The target, a bacterial globin domain-containing protein: MALNVELLQSSFALVAPRADELADYFYDRLFSDFPAVVPLFDAVEMPEQKKKLLASLKLVVENLRRPDVLESALKDMGLRHVDYGAREEHYPAVGQTLLKSLAHVAGDAWNPELTDAWAEAYSVVADLMLAGAEEVVVA

The starting binder, a 117-residue nanobody: QVQLVESGGGLVQPGGSLRLSCAASRSLGSEYDVGWYRQAPGKERESVASHLYRGRTEYADSVKGRFTISRDNAKNTVYLQMNSLKPEDTAVYYCTTYNIYTLEESWGQGTQVTVSS

The predicted pose of the binder on its target:
Amino acid sequence: MALNVELLQSSFALVAPRADELADYFYDRLFSDFPAVVPLFDAVEMPEQKKKLLASLKLVVENLRRPDVLESALKDMGLRHVDYGAREEHYPAVGQTLLKSLAHVAGDAWNPELTDAWAEAYSVVADLMLAGAEEVVVA
Amino acid sequence: QVQLVESGGGLVQPGGSLRLSCAASRSLGSEYDVGWYRQAPGKERESVASHLYRGRTEYADSVKGRFTISRDNAKNTVYLQMNSLKPEDTAVYYCTTYNIYTLEESWGQGTQVTVSS
């Protein structure tokens, strides 16, 4: 696992001043592209969900050099998402939407190297979250 | 872009075995689905074997029980073990990758497999 920490952190710094735009675009695209996930958000306050998304991204980016902290936090997050109804098939939809959202907000600053770096980063995030969800099932 | 180079093809007699290898130019993590396609002369390209999201494998009916796809992430290599080969397995075999988050698809140049007496 060899994430490009410098590239991930520098690109997130470009997007961070427009975090509200990122979160708005993310959920607009997610619900438009993947209408099957909409019911998972029926009882959710969307402004609060947007804050959680941004806090989760910040947590990941800030702890890329702290694999023990990151692993623990993501496994706990994955466990909580089981209670929300999230399934493994939902993670590609979220990942695809996240990449589109980052590229949209970053505009001309976005390039294929960033796309690849963030796809790899998200795959690690998803793997850890799914591992956390699976640990509860194995008693 | 992922560059893919296939090897291990050749001439083999019916009932024989071959192991195809596909070297990737970068690490293939869980973001990549990988697979093998083949194309015989005058026929359409067909999927042979896939190693998909969360480790699910799928095979064409014509190769089930005879072919096995695997991947070695330490070597950035995808394999196709081909047993009990038949003349109808004669084709050019292509290694493929698909990034499930970026939707980018990559293909190798192919390696010839010929099953003949």

The site lay on the target's helices, where nonpolar and aromatic residues such as Pro92, Tyr122 and Leu130 sat among the acidic Glu88, Asp116, Glu120, Asp127 and Glu134. The nanobody reached it with all three binding loops, CDR1, CDR2 and CDR3. Residues are numbered sequentially along each chain, without an antibody numbering scheme.

Every structure and binding effect described here is a computed prediction, and none was measured. In each round a script made two substitutions in the parent sequence, meaning the best nanobody so far, and the variant was compared with that parent.

## Round 1: positions 26 and 54

With lysine in place of Arg26 in CDR1 and tyrosine in place of Arg54 in CDR2, the nanobody was predicted to bind far worse. Arg26 had formed a salt bridge with the target's Asp116. Arg54 had bridged to the target's Glu88 and Glu134 while resting against Glu88 and Leu130. Lysine keeps a positive charge but tyrosine does not, making position 54 the likelier suspect. The variant had no reliable pose from which to read new contacts.

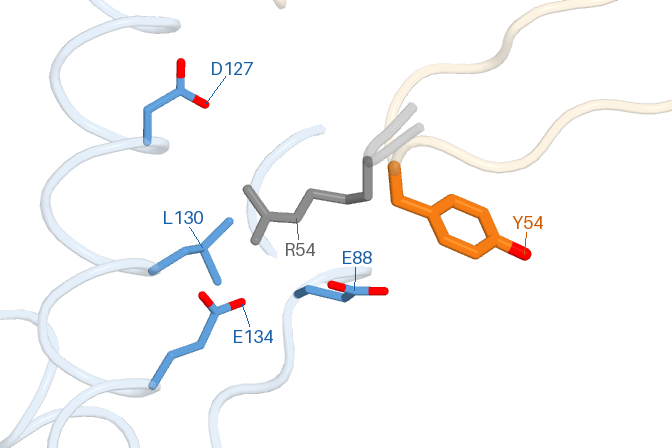
Tyrosine in place of Arg54, overlaid on the parent's pose near target Glu88, Leu130 and Glu134, with the old side chain gray, the new one orange and the target blue. Dashes in these pictures mark polar contacts in a single prediction; the text goes by what most predictions agree on, which may be fewer bonds.

## Round 2: positions 53 and 101

Leucine in place of Tyr53 in CDR2 and glycine in place of Tyr101 in CDR3 gave much worse predicted binding. Tyr53 had lain against the target's Glu88 and Pro92, hydrogen bonding to the Glu88 backbone. Tyr101 had covered the target's Pro92, Gly95, Tyr122 and Ser123. Losing both rings probably stripped away much of the packing surface, and no convincing complex emerged.

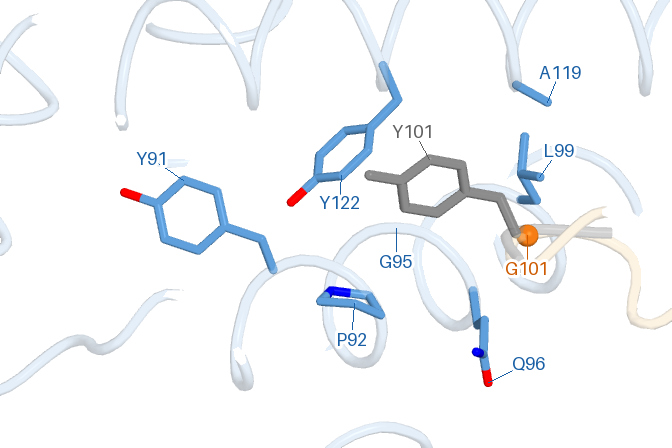
Glycine in place of Tyr101, overlaid on the parent's pose near target Pro92, Gly95 and Tyr122.

## Round 3: positions 30 and 54

Next came glycine in place of Ser30 in CDR1 and alanine in place of Arg54, a pair predicted to bind far worse. Glycine lacks the hydroxyl of Ser30, which had hydrogen bonded to the target's Asp127, and alanine cannot form salt bridges. The binding position became uncertain, plausibly because these target acids had lost their partners.

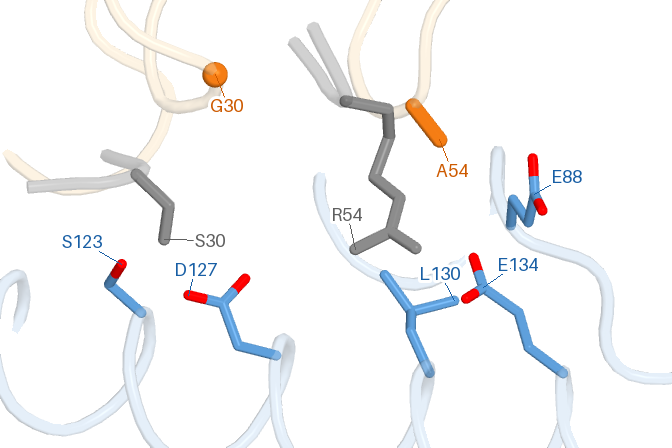
Alanine in place of Arg54 and glycine in place of Ser30, with target Glu88, Asp127 and Glu134.

## Round 4: positions 100 and 103

A variant with leucine in place of Ile100 and histidine in place of Leu103, both in CDR3, was predicted to bind much worse. Ile100 had hydrogen bonded through its backbone to the target's Gln96, which Leu103 only grazed. Leucine has the same backbone groups, so the contacts do not explain why the model could not place this variant.

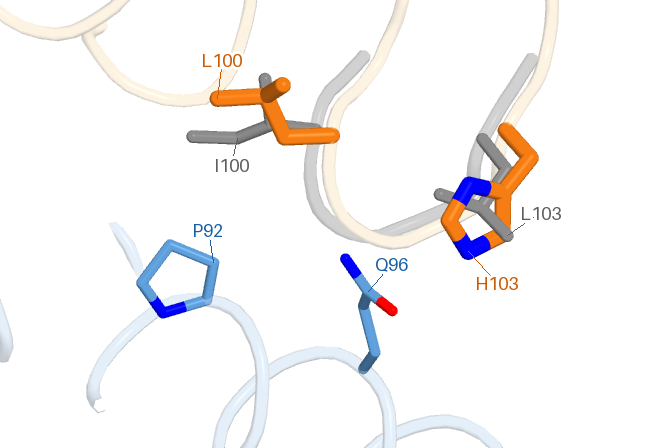
Histidine in place of Leu103 and leucine in place of Ile100, overlaid on the parent's pose near target Pro92 and Gln96.

## Round 5: positions 101 and 102

Predicted binding was far worse with isoleucine in place of Tyr101 and lysine in place of Thr102 in CDR3. Isoleucine branches next to the backbone and may fit poorly where the flat ring had lain. Lysine put a long, charged chain where the compact Thr102 had touched the target's Thr115. With no dependable pose, either could have been responsible.

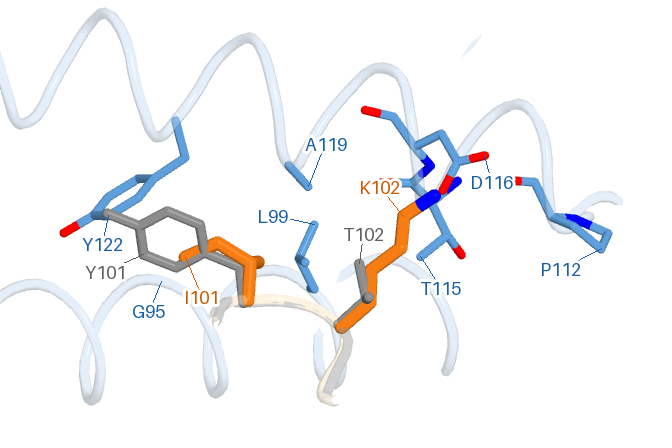
Isoleucine in place of Tyr101 and lysine in place of Thr102, overlaid on the parent's pose near target Gly95, Thr115 and Tyr122.

## Round 6: positions 54 and 101

Putting leucine in place of Arg54 and methionine in place of Tyr101 also led to far worse predicted binding, with no settled pose. Leucine might suit the target's Leu130, but it offers no charge to Glu88 or Glu134. Methionine is greasy but flexible, and may have been a poor stand-in for a rigid ring.

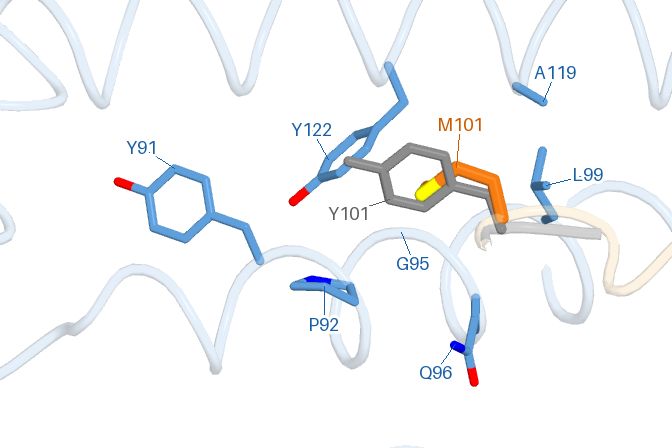
Methionine in place of Tyr101, overlaid on the parent's pose near target Pro92, Gly95 and Tyr122.

## Round 7: positions 53 and 101

The combination of leucine in place of Tyr53 and isoleucine in place of Tyr101 was predicted to bind worse. The setback was milder than in round 2, perhaps because isoleucine retained some bulk that glycine lacked, though neither variant docked convincingly. Both rings that had met the target's Pro92 were again gone, so the starting design remained the parent sequence.

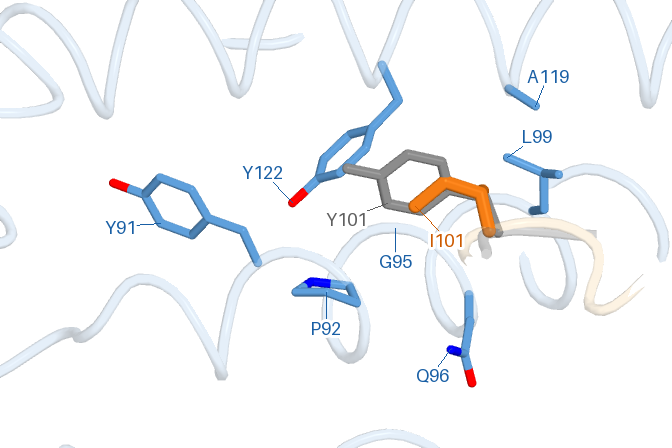
Isoleucine in place of Tyr101, with target Pro92, Gly95 and Tyr122.

## Round 8: positions 31 and 101

With glutamine in place of Glu31 in CDR1 and leucine in place of Tyr101, the nanobody was predicted to bind better. Glu31 had held a negative charge close to the target's Glu120. Glutamine, similar in shape but neutral, removed that pairing of like charges while still packing against and hydrogen bonding to the target's Ser123.

Leu101 kept contact with the target's Pro92, Gly95 and Tyr122, trading Ser123 for Ala119. Elsewhere, the nanobody's Ile100 gained packing on Pro92 and its Tyr53 lost the hydrogen bond to the target's Glu88. Relief of repulsion is a plausible reason for the gain, but neither substitution was tested alone. Both entered the parent sequence.

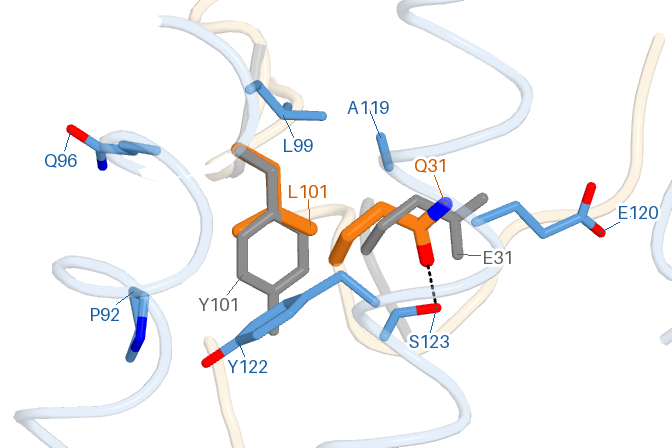
Leucine in place of Tyr101 and glutamine in place of Glu31, with target Pro92, Ala119, Glu120 and Ser123.

## Round 9: positions 29 and 101

Threonine in place of Gly29 in CDR1, together with valine in place of Leu101, was predicted to bind far worse and left the pose unresolved. Valine may have been too short to span the target surface from Pro92 to Ala119 as leucine had. Gly29 had no steady target contact, but glycine permits backbone bends that threonine resists.

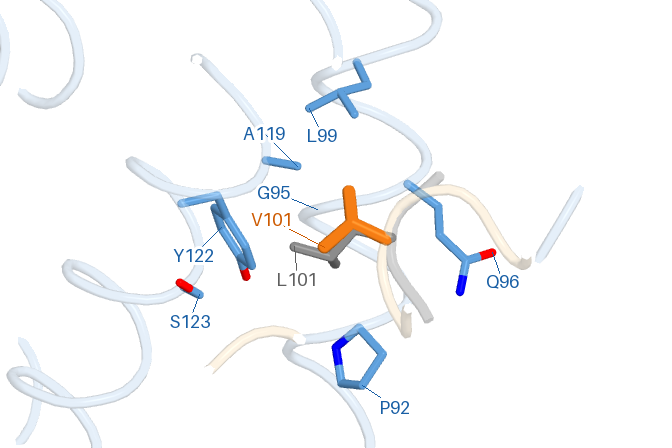
Valine in place of Leu101, with target Pro92, Gly95, Ala119 and Tyr122.

## Round 10: positions 102 and 103

This round put methionine in place of Thr102 and tyrosine in place of Leu103, and predicted binding became much worse. In the parent, these residues rested against the target's Thr115 and Gln96, respectively. Both replacements are larger and may have crowded CDR3 off the helices, although no trustworthy pose was available to confirm a clash.

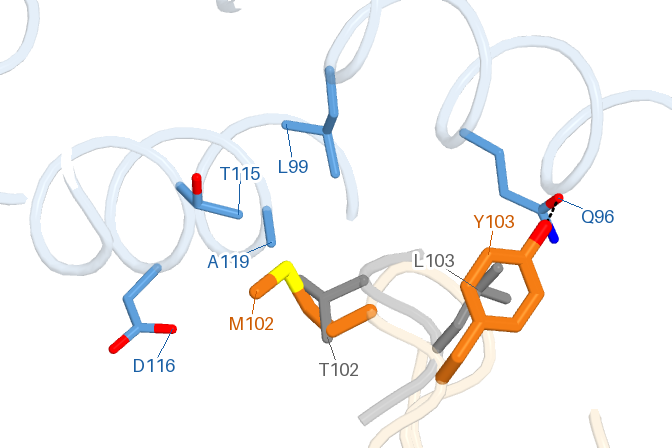
Methionine in place of Thr102 and tyrosine in place of Leu103, with target Gln96 and Thr115.

## Round 11: positions 26 and 100

Carrying lysine in place of Arg26 and proline in place of Ile100, the next variant was predicted to bind far worse. Ile100 had packed against the target's Pro92 and made a backbone hydrogen bond to Gln96. Proline has no backbone NH and restricts loop shape, which could explain the loss of a defined pose. Lysine may also have paired less well with the target's Asp116.

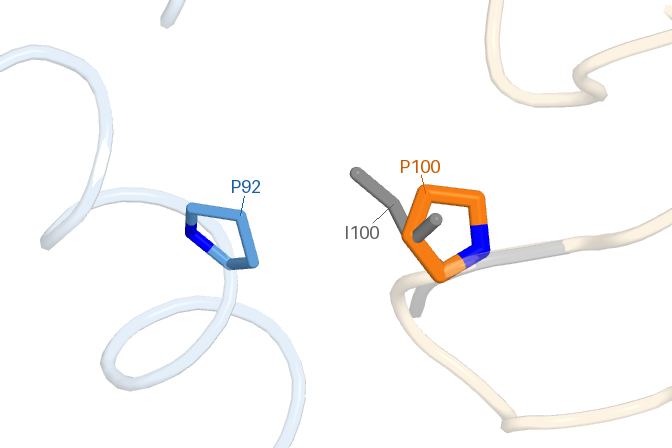
Proline in place of Ile100, with target Pro92.

## Round 12: positions 29 and 104

Far worse binding was predicted for leucine in place of Gly29 with aspartate in place of Glu104 in CDR3. Glu104 had sat near the like-charged Asp116 of the target, and aspartate shortens the side chain without removing its charge. Leucine may have distorted CDR1, but the old contacts give no clear explanation and the new pose was unreliable.

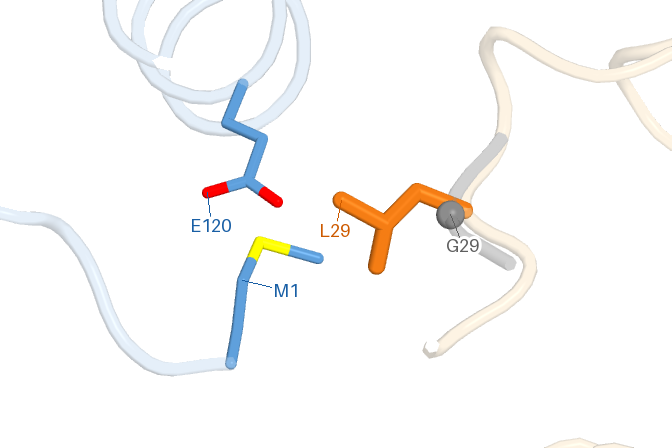
Leucine in place of Gly29, with target Met1 and Glu120.

## Round 13: positions 29 and 53

Serine in place of Gly29 and isoleucine in place of Tyr53 made predicted binding much worse, with no credible docking. Tyr53 had still been resting on the target's Pro92, and aromatic faces pack well against proline rings. Isoleucine offers no such face. Even a small side chain at position 29 may also have disturbed the loop.

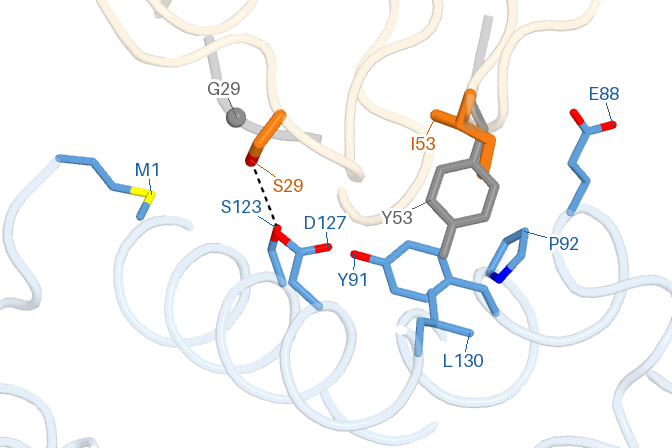
Isoleucine in place of Tyr53 and serine in place of Gly29, with target Glu88, Pro92 and Ser123.

## Round 14: positions 26 and 30

The nanobody with leucine in place of Arg26 and threonine in place of Ser30 was predicted to bind far worse. Leucine cannot make the salt bridge to the target's Asp116. Threonine keeps a hydroxyl for the target's Asp127, though its extra methyl group could hinder the approach. The model found no firm placement to distinguish these possibilities.

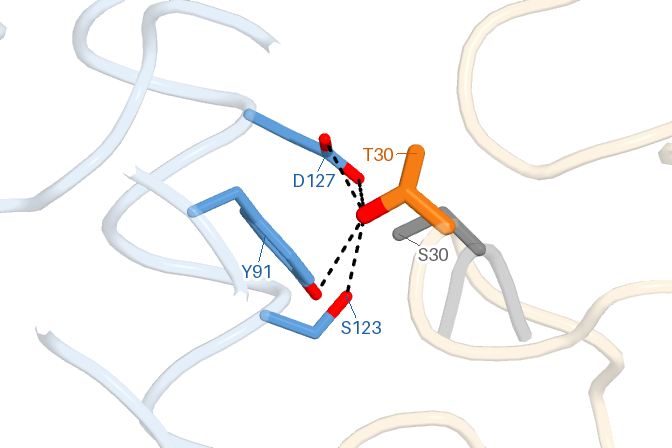
Threonine in place of Ser30, with target Tyr91, Ser123 and Asp127.

## Round 15: positions 53 and 57

Tryptophan in place of Tyr53 and isoleucine in place of Thr57, both in CDR2, were together predicted to bind better. Where tyrosine had packed only against the target's Pro92, the broader indole ring also reached Glu88, Tyr91 and Leu130. Position 57 made no steady target contact before or after, so tryptophan is the likelier contributor, though it was not tested alone. The nanobody's Leu101 lost its contact with Pro92. Both substitutions joined the parent sequence.

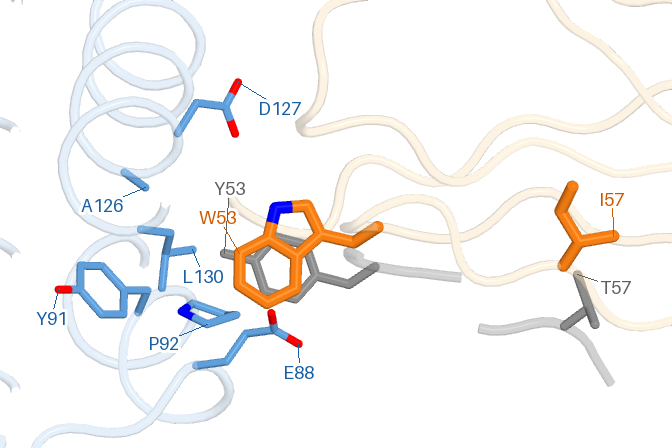
Tryptophan in place of Tyr53 and isoleucine in place of Thr57, with target Glu88, Tyr91, Pro92 and Leu130.

## Round 16: positions 54 and 100

With isoleucine in place of Arg54 and leucine in place of Ile100, predicted binding was far worse and the pose indeterminate. In this parent, Arg54 formed salt bridges with the target's Asp127 as well as Glu88 and Glu134, so an uncharged replacement probably gave up a great deal. Leucine may also have altered the fit against the target's Pro92.

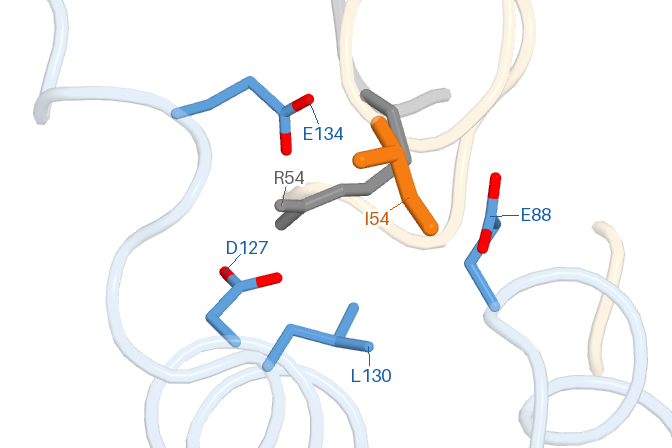
Isoleucine in place of Arg54, with target Glu88, Asp127, Leu130 and Glu134.

## Round 17: positions 30 and 100

Glutamate in place of Ser30, paired with leucine in place of Ile100, was predicted to bind much worse. Serine had hydrogen bonded to the target's Asp127, which glutamate would be expected to repel. No clear pose emerged, but the same was true of every variant with Leu100, so the charge cannot take all the blame with certainty.

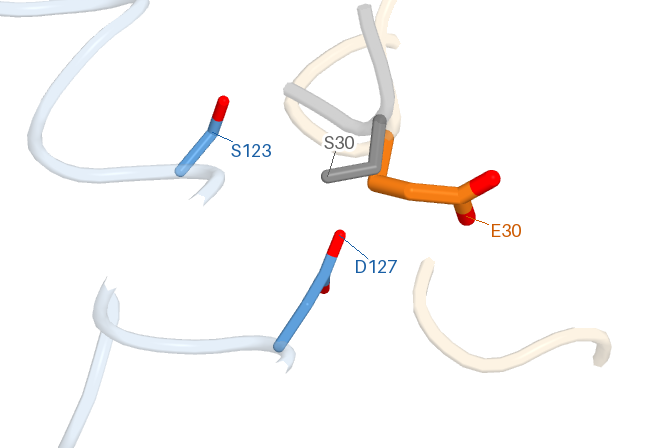
Glutamate in place of Ser30, with target Ser123 and Asp127.

## Round 18: positions 98 and 101

Arginine in place of Tyr98 in CDR3 and tyrosine in place of Leu101 yielded a nanobody predicted to bind better. The restored Tyr101 regained the target's Pro92 and Ser123, kept Gly95 and Tyr122, and gave up Ala119. The nanobody's Ser30 added a hydrogen bond to the target's Ser123, and its Leu103 packed against Gln96.

Position 98 had no steady target contact with either residue. Arginine's charge may have suited the acidic surface from a distance, but its effect could not be separated from the ring's return. Both substitutions were kept.

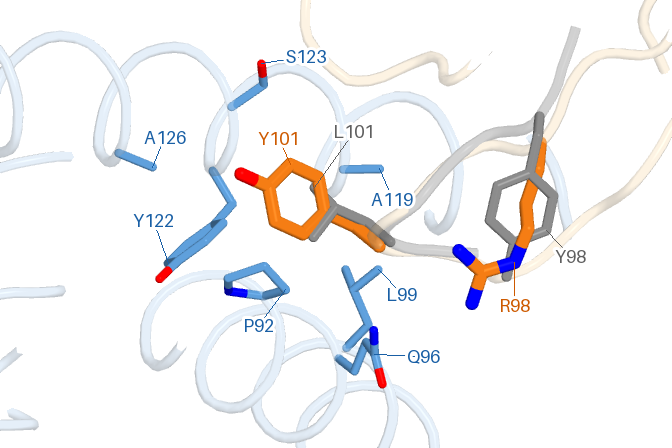
Tyrosine in place of Leu101 and arginine in place of Tyr98, with target Pro92, Tyr122 and Ser123.

## The final design

The best design overall came from round 18: QVQLVESGGGLVQPGGSLRLSCAASRSLGSQYDVGWYRQAPGKERESVASHLWRGRIEYADSVKGRFTISRDNAKNTVYLQMNSLKPEDTAVYYCTTRNIYTLEESWGQGTQVTVSS

It differed from the start at Gln31, Trp53, Ile57 and Arg98. It was predicted to bind far better than the starting nanobody, with moderate confidence in the modelled interface.

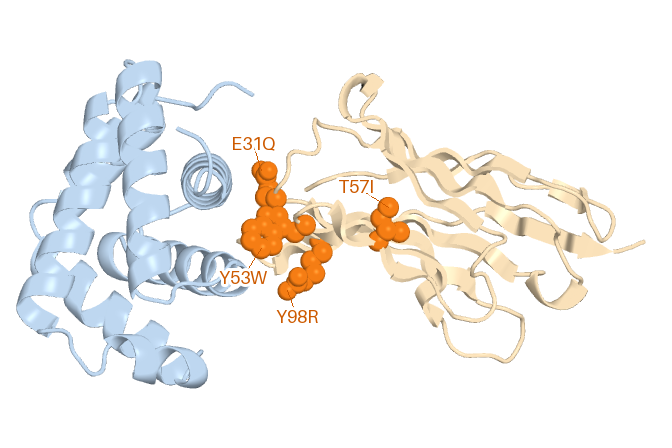
The whole final complex, with the target pale blue, the nanobody pale orange and the side chains that differ from the start as orange spheres.

## What this target wants

Because substitutions came in pairs, these preferences are inferences. The predictions favor broad aromatic side chains on either side of the target's Pro92: tryptophan at binder position 53, reaching Tyr91 and Leu130, and tyrosine at 101, covering Gly95 and Tyr122. Leucine was also accommodated at 101.

Around that core, they favor partners suited to an acidic surface: arginine at binder position 54 for the target's Glu88 and Glu134, a small serine at 30 for Ser123 and Asp127, and neutral glutamine at 31 beside Ser123. In CDR3, they favor keeping Ile100 and Leu103 against the target's Gln96, and Thr102 against Thr115. The binder's Glu104 remained near the target's Asp116, and a neutral replacement was never tried.

The predictions argue against uncharged residues at binder position 54, acids at 30 or 31, leucine or isoleucine at 53, and larger side chains at 102. Glycine, valine, isoleucine and methionine at 101 appeared only in variants predicted to bind worse. So did every replacement of Gly29 or Arg26, although neither held a steady target contact in the final model.